Q: The target is a hemerythrin-like domain-containing protein from Gammaproteobacteria.

Target sequence: MSQEIVNQWRDKSNTELVQYVVERFHQRHRAQIPELKQLALKVEQVHDDHPQVPAGLAEHLDSMLHELESHMMKEEQILFPMLVRGIYPSGPISVMEEEHVQHDQELQHILAITNDLTPPEGACGTWQELYRGLRELVQDLNDHIELENTVLFVDSDTVPKHGEDFCCGSCQ

Starting minibinder: SPSSISISILIDDLKFLIAFAEDVRELAKKIKETDSDSEESEEMREQLMIMAEFLIREMRPVLAQIEEMEEAEQ

Here is the predicted structure of the unmutated complex.
């Protein structure tokens, strides 16, 4: 997990951080995983008799995509708008953190069936491209989860974030 | 017929909704214990309305998906 990304965002507003998470990670994953699924399908079909073929990888990526899309939609439609308002619903946050544990387990499965993203000797260009892209996915998702768990989902203020102007017309 | 992935996603969505509903209930309890004329009470009531609106919005697509699964089994 990258401490550098956490340090970059520790003092930024939730509005800025939510926007960054959606653009840098959520949209990235929506593009990245379908492309990797297609590469996995090709590798599994062409090399179905290879003892090191990552059997089941395309199906796993498809399952991950569906689960991750549901997870990200709960964040984008419900949780992130509340965090921008300074509302930290502890129950829903805990559920999202539990789903992050599941996502980490799904990444560990990818590492297991790809031999830690190590292409076999003589692996074709598509196979090498697949494992390179998976390495990017693993790194991106680790950074994504770390940023959410340690910065965005944490109410860093010891004082509630209600200090914004509660402006009624008479208070300005 | 629904896949195991679809059922797993629905279970996760329901866990999220239940956790959210429990937080709504706890906030409602806090409001009852707070001076109704205070600024703090007004802020909590606004938060409650926001949370309730989001809860209802998320429940609708979950229900629609369950109804689609039930129809597909007929």
């Amino acid at each position: 997990m990258s401490q550098e990304i956490v340090n970059q965002w520790r003092d930024k507003s939730n509005t800025e951080l939510v926007q960054y998470v959606v653009e840098r990670f959520h949209q990235r994953h929506r593009a990245q995983i379908p492309e990797l699924k297609q590469l996995a399908l090709k590798v599994e079909q062409v090399h179905d008799d290879h003892p090191q073929v990552p059997a089941g990888l395309a199906e796993h990526l498809d399952s991950m995509l569906h689960e991750l899309e549901s997870h990200m939609m709960k964040e984008e439609q419900i949780l992130f708008p509340m965090l921008v308002r300074g509302i930290y619903p502890s129950g829903p946050i805990s559920v999202m953190e539990e789903e992050h544990v599941q996502h980490d387990q799904e990444l560990q499965h990818i590492l297991a069936i790809t031999n830690d993203l190590t292409p076999p000797e003589g692996a074709c260009g598509t196979w090498q491209e697949l494992y390179r892209g998976l390495r990017e996915l693993v790194q991106d998702l680790n950074d994504h989860i770390e940023l959410e768990n340690t910065v965005l989902f944490v109410d860093s203020d010891t004082v509630p974030k209600h200090g914004e102007d509660f402006c009624c017309g008479s208070c300005q | 017929s629904p896949s195991s992935i679809s059922i797993s996603i629905l279970i996760d969505d329901l866990k999220f909704l239940i956790a959210f509903a429990e937080d709504v209930r706890e906030l409602a309890k806090k409001i009852k214990e707070t001076d109704s004329d205070s600024e703090e009470s007004e802020e909590m009531r606004e938060q409650l309305m926001i949370m309730a609106e989001f809860l209802i919005r998320e429940m609708r697509p979950v229900l629609a998906q369950i109804e689609e699964m039930e129809e597909a089994e007929q």

A: All structures and outcomes here come from computed predictions, not measurements.

Q: Binder Glu39 has no steady target contact, while Glu58 rests against target Ile78. How would you characterise the impact of E39D/E58N, both in helix 2, on the bound state?

A: It is predicted to be about unaltered, so the starting design remains the parent. Asp39 makes no lasting contact and Asn58 still meets Ile78, suggesting that this contact needs no negative charge.

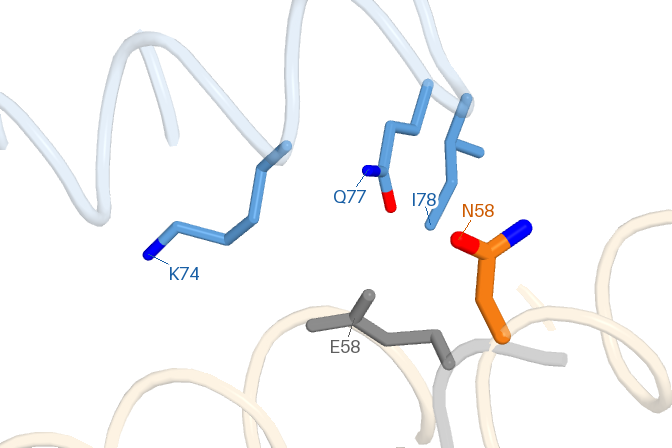
E58N beside target Lys74, Gln77 and Ile78, with the old side chain gray, the new one orange and target residues blue. Only one of the repeated predictions is pictured each time, with dashes for its possible hydrogen bonds; a bond that most other predictions lack is treated as absent in the text.

Q: Ile5, in binder helix 1, lies against target Ser63. Suppose I5S were introduced. What would happen to binding?

A: It is predicted to weaken, and the mutant is dropped. Serine loses the contact, probably because it is too short.

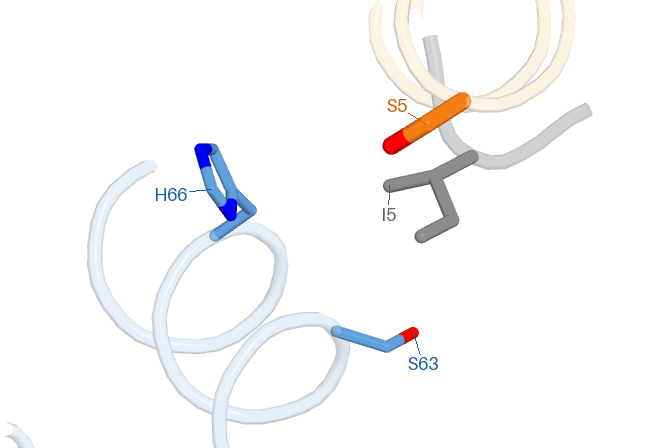
I5S with target Ser63 and His66.

Q: Phe54, in binder helix 2, touches target Ile78 and Met82. Is F54L a stronger binder than the parent, or a weaker one?

A: A stronger one, as modelled, and it becomes the parent. Leucine keeps both partners and may fit this nonpolar patch more comfortably than a rigid ring.

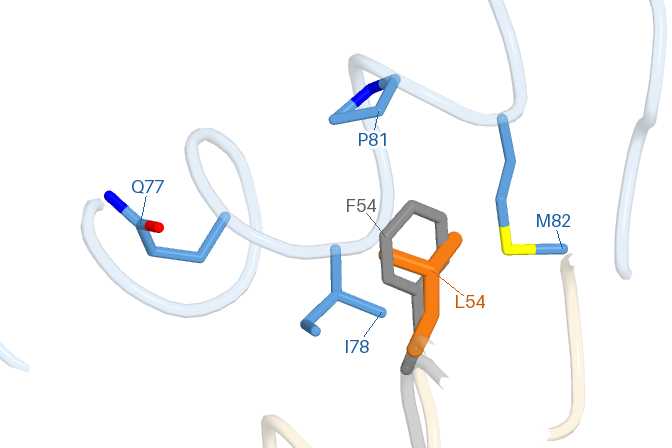
F54L with target Ile78, Pro81 and Met82.

Q: Binder Arg57 grazes target Gln77 and Ile78, and its neighbour Glu58 touches Ile78. Does binding get worse or better with R57K/E58K?

A: Better, by prediction, and both mutations are kept. Lys57 only brushes Gln77, while Lys58 lies against target Lys74 and Ile78. Binder Ile9 gains target Ser70, and binder Met51 loses target Met82. The hydrocarbon stem of Lys58 may help, but neither mutation can be credited alone.

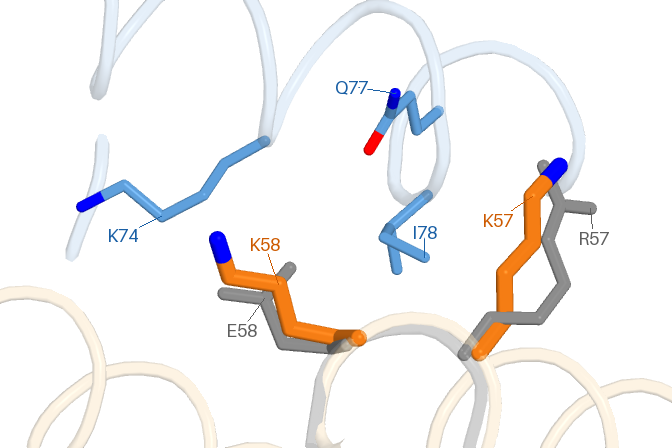
R57K/E58K with target Lys74, Gln77 and Ile78.

Q: In binder helix 1, Ile5 now touches target Ser63 and His66, and Phe16 nestles among target Lys74, Ile78, Pro92, Val95 and Met96. Does I5L/F16W bring stronger binding?

A: No, predicted binding weakens, so the parent stays. Both positions keep their partners; Leu5 adds target Glu67, and Trp16 hydrogen-bonds to the Pro92 backbone. These gains don't explain the result. Tryptophan may be too bulky, though its effect is not isolated.

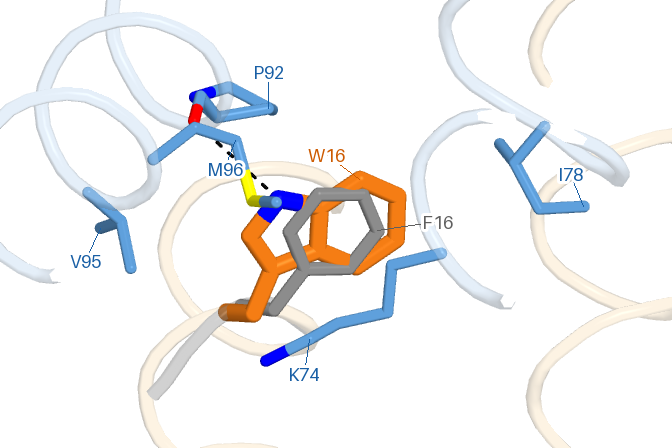
F16W with target Lys74, Ile78, Pro92, Val95 and Met96.

Q: Binder Phe16 occupies that pocket, and Ile50 in helix 2 meets target Arg85 and Ile87. How does F16V/I50E affect the bound state?

A: It is greatly destabilised in the prediction, with no reliable binding arrangement, and the mutant is discarded. Valine may underfill the pocket, and glutamate puts a charge by nonpolar Ile87; either could be responsible.

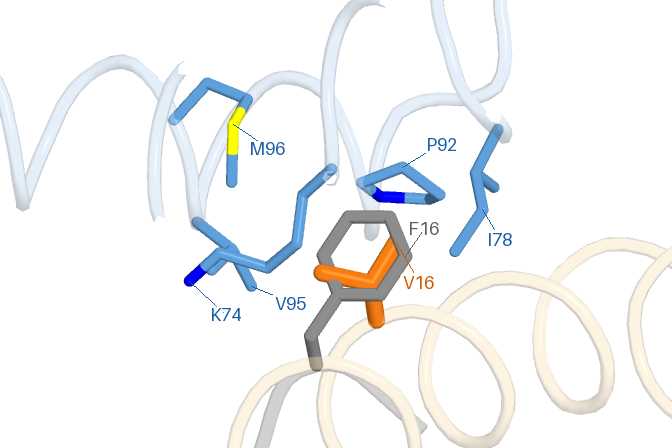
F16V with target Lys74, Ile78, Pro92, Val95 and Met96.

Q: Suppose I5R replaced the binder isoleucine touching target Ser63 and His66. What would happen?

A: Little change is predicted, and the parent stays. Arg5 keeps His66 and forms a salt bridge with target Asp62. That perhaps offsets losing Ser63 and the contact between binder Ile9 and target Ser70.

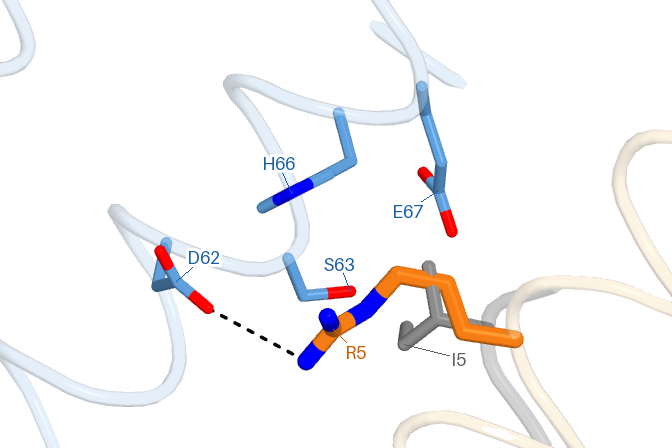
I5R with target Asp62, Ser63 and His66.

Q: Binder Lys57 only skims target Gln77. Which better describes K57E, a stronger binder or a weaker one?

A: A weaker one, by prediction, so lysine stays. Glu57 has no steady partner, although binder Met51 regains target Met82. The contacts explain little; an added negative charge may be unwelcome near this acidic target.

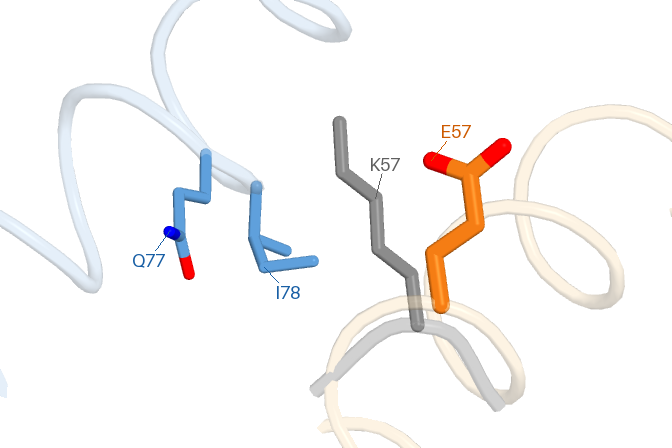
K57E with target Gln77 and Ile78.

Q: Binder Phe16 sits in the pocket around target Ile78 and Met96. Does binding get worse or better with F16R?

A: Far worse, as computed, and the mutant is dropped. No convincing bound position emerges, probably because burying a charge in a largely nonpolar pocket is costly.

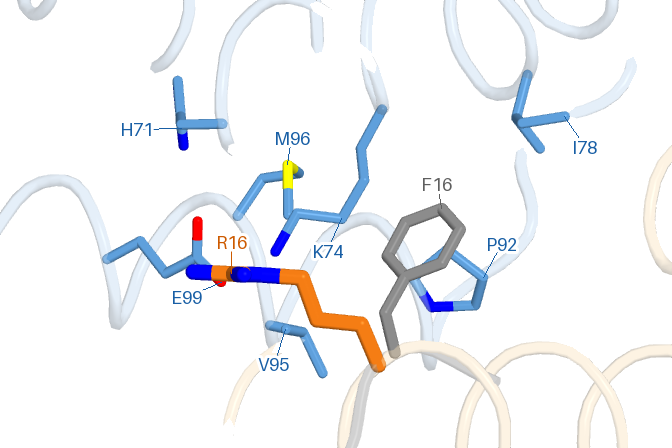
F16R laid onto the parent's pose, with target Lys74, Ile78, Pro92, Val95 and Met96.

Q: Does I5M, at the binder position touching target Ser63 and His66, bring stronger binding?

A: No, predicted binding roughly matches the parent, which stays. Methionine keeps both contacts, though binder Ile9 loses target Ser70. Reach seems to matter more here than exact chemistry.

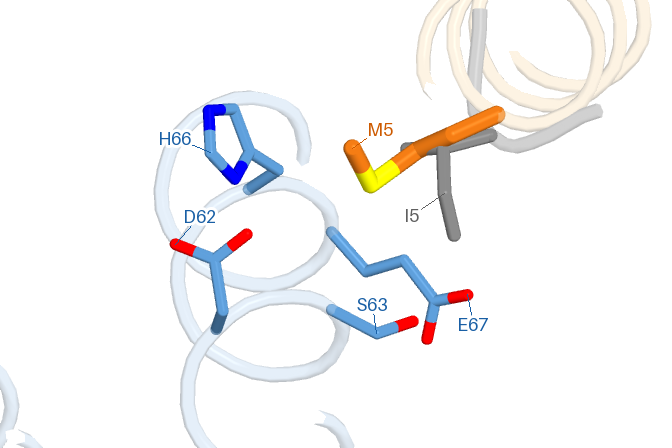
I5M with target Ser63 and His66.

Q: Binder Lys58 lies against target Lys74 and Ile78. How would you characterise the impact of K58M?

A: The modelled bound state is stabilised, making this the parent. Met58 keeps both partners, and binder Lys57 now rests against target Gln77 and hydrogen-bonds to it. Methionine plausibly preserves the packing while removing a positive charge beside Lys74.

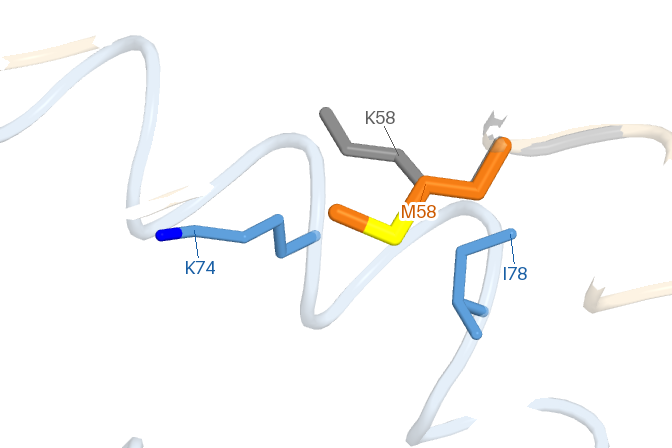
K58M with target Lys74 and Ile78.

Q: Ser36, in a binder loop, has no steady target contact. What would S36P do to binding?

A: Very little, the prediction says, so it is not kept. Proline also makes no lasting contact, and the loop apparently tolerates its rigidity.

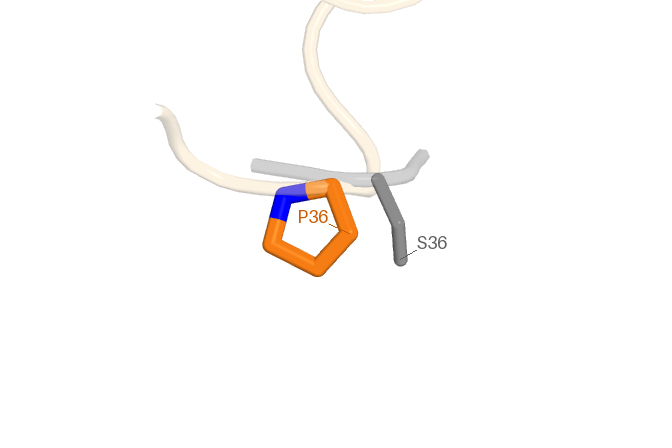
S36P, with no target residue close enough to draw.

Q: In binder helix 1, Asp12 sits near the like charge of target Glu99, and Lys15 grazes target Val95. Is D12Y/K15M stronger or weaker?

A: Neither; it is expected to bind about equally, and the parent stays. Tyr12 leans on Glu99, Met15 still only grazes Val95, and binder Ile9 gains target Glu67. The repulsion may have cost little.

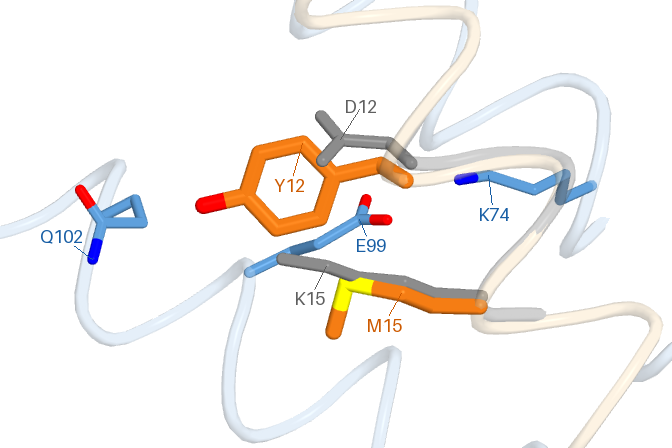
D12Y/K15M with target Lys74, Glu99 and Gln102.

Q: Asp23, in binder helix 1, touches target Pro89 and hydrogen-bonds to Ser90 and the backbone of Ser90 and Gly91. Binder Ile50 meets target Arg85 and Ile87. Is binding worse or better with D23T/I50F?

A: Worse, by prediction, so neither is kept. Thr23 retains only Pro89, while Phe50 adds target Pro81 and Met82, and several contacts shift elsewhere. The lost hydrogen bonds may outweigh the extra packing, but the two effects cannot be separated.

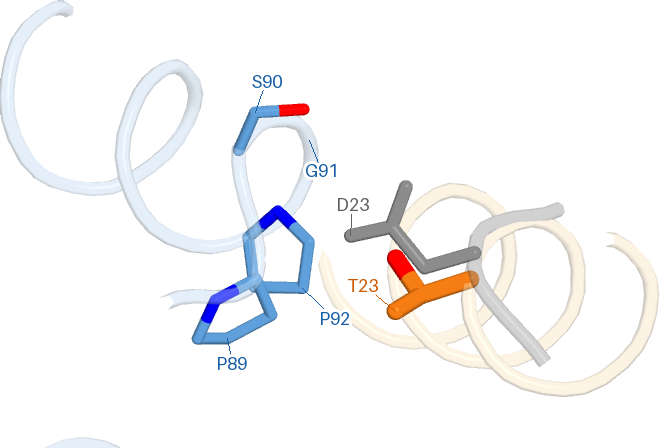
D23T with target Pro89, Ser90, Gly91 and Pro92.

Q: Asp13, in binder helix 1, hydrogen-bonds to target Ser70 and forms a salt bridge with target Lys74. Gln47, in binder helix 2, touches target Ile87. Does D13Y/Q47A bring stronger binding?

A: No, predicted binding weakens greatly, and the parent stays. Tyr13 merely rests against Lys74, while Ala47 still reaches Ile87. Binder Ile5, Leu54 and Lys57 each lose an interaction too. Losing aspartate's polar bonds is a likely cause, though Q47A may contribute.

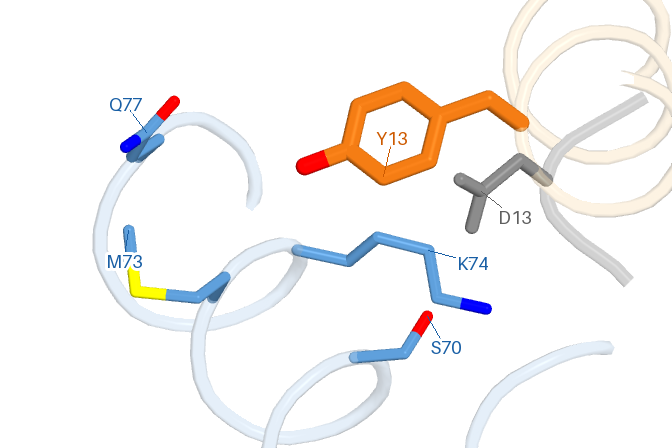
D13Y with target Ser70 and Lys74.

Q: Binder Phe16 still contacts target Lys74, Ile78, Pro92, Val95 and Met96. How does F16K affect the bound state?

A: It is predicted to be greatly destabilised, and the mutant is discarded. As with arginine, the binder has no dependable placement, again suggesting that the pocket disfavours a positive charge.

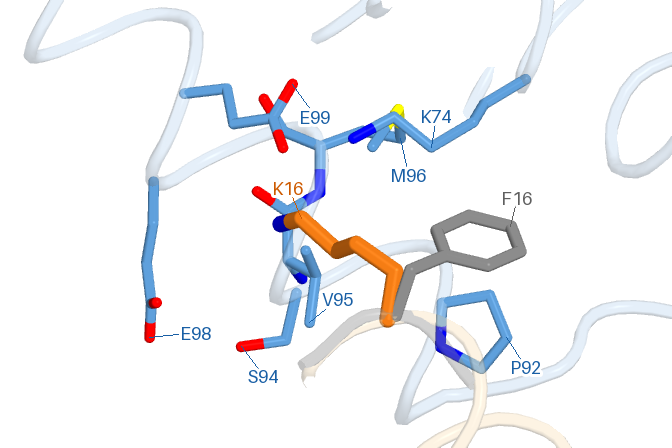
F16K laid onto the parent's pose, with target Lys74, Pro92, Val95 and Met96.

Q: Which design comes out best?

A: The one carrying F54L/R57K/E58M, which is predicted to bind far better than the start, with a confidently modelled interface.

Its sequence: SPSSISISILIDDLKFLIAFAEDVRELAKKIKETDSDSEESEEMREQLMIMAELLIKMMRPVLAQIEEMEEAEQ

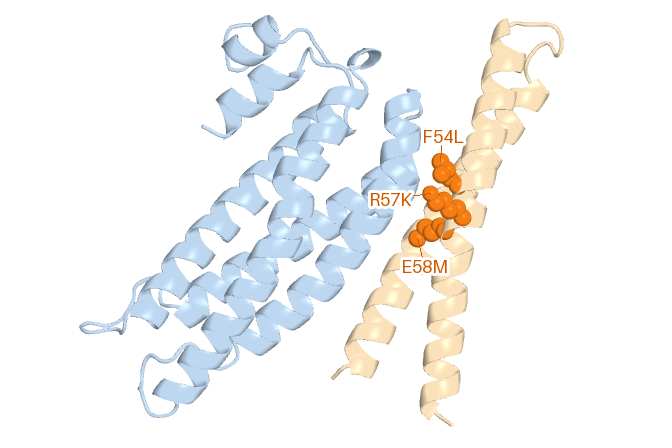
The final complex, with the target pale blue, the binder pale orange and side chains that differ from the start as orange spheres.

Q: What does this target want from a binder?

A: In binder helix 1, the predictions favour Phe16 in the pocket formed by target Lys74, Ile78, Pro92, Val95 and Met96. They appear to favour two polar anchors as well: Asp13 for target Ser70 and Lys74, and Asp23 for target Ser90 and Gly91, though both rest on double mutants. Position 5 accepts isoleucine, methionine or arginine, all reaching target His66.

In binder helix 2, they favour leucine at 54 and methionine at 58, both against target Ile78, with lysine at 57 beside target Gln77.

They argue against a positive charge at binder position 16, serine at 5 and glutamate at 57 and, less certainly, against resizing Phe16 or replacing either anchoring aspartate.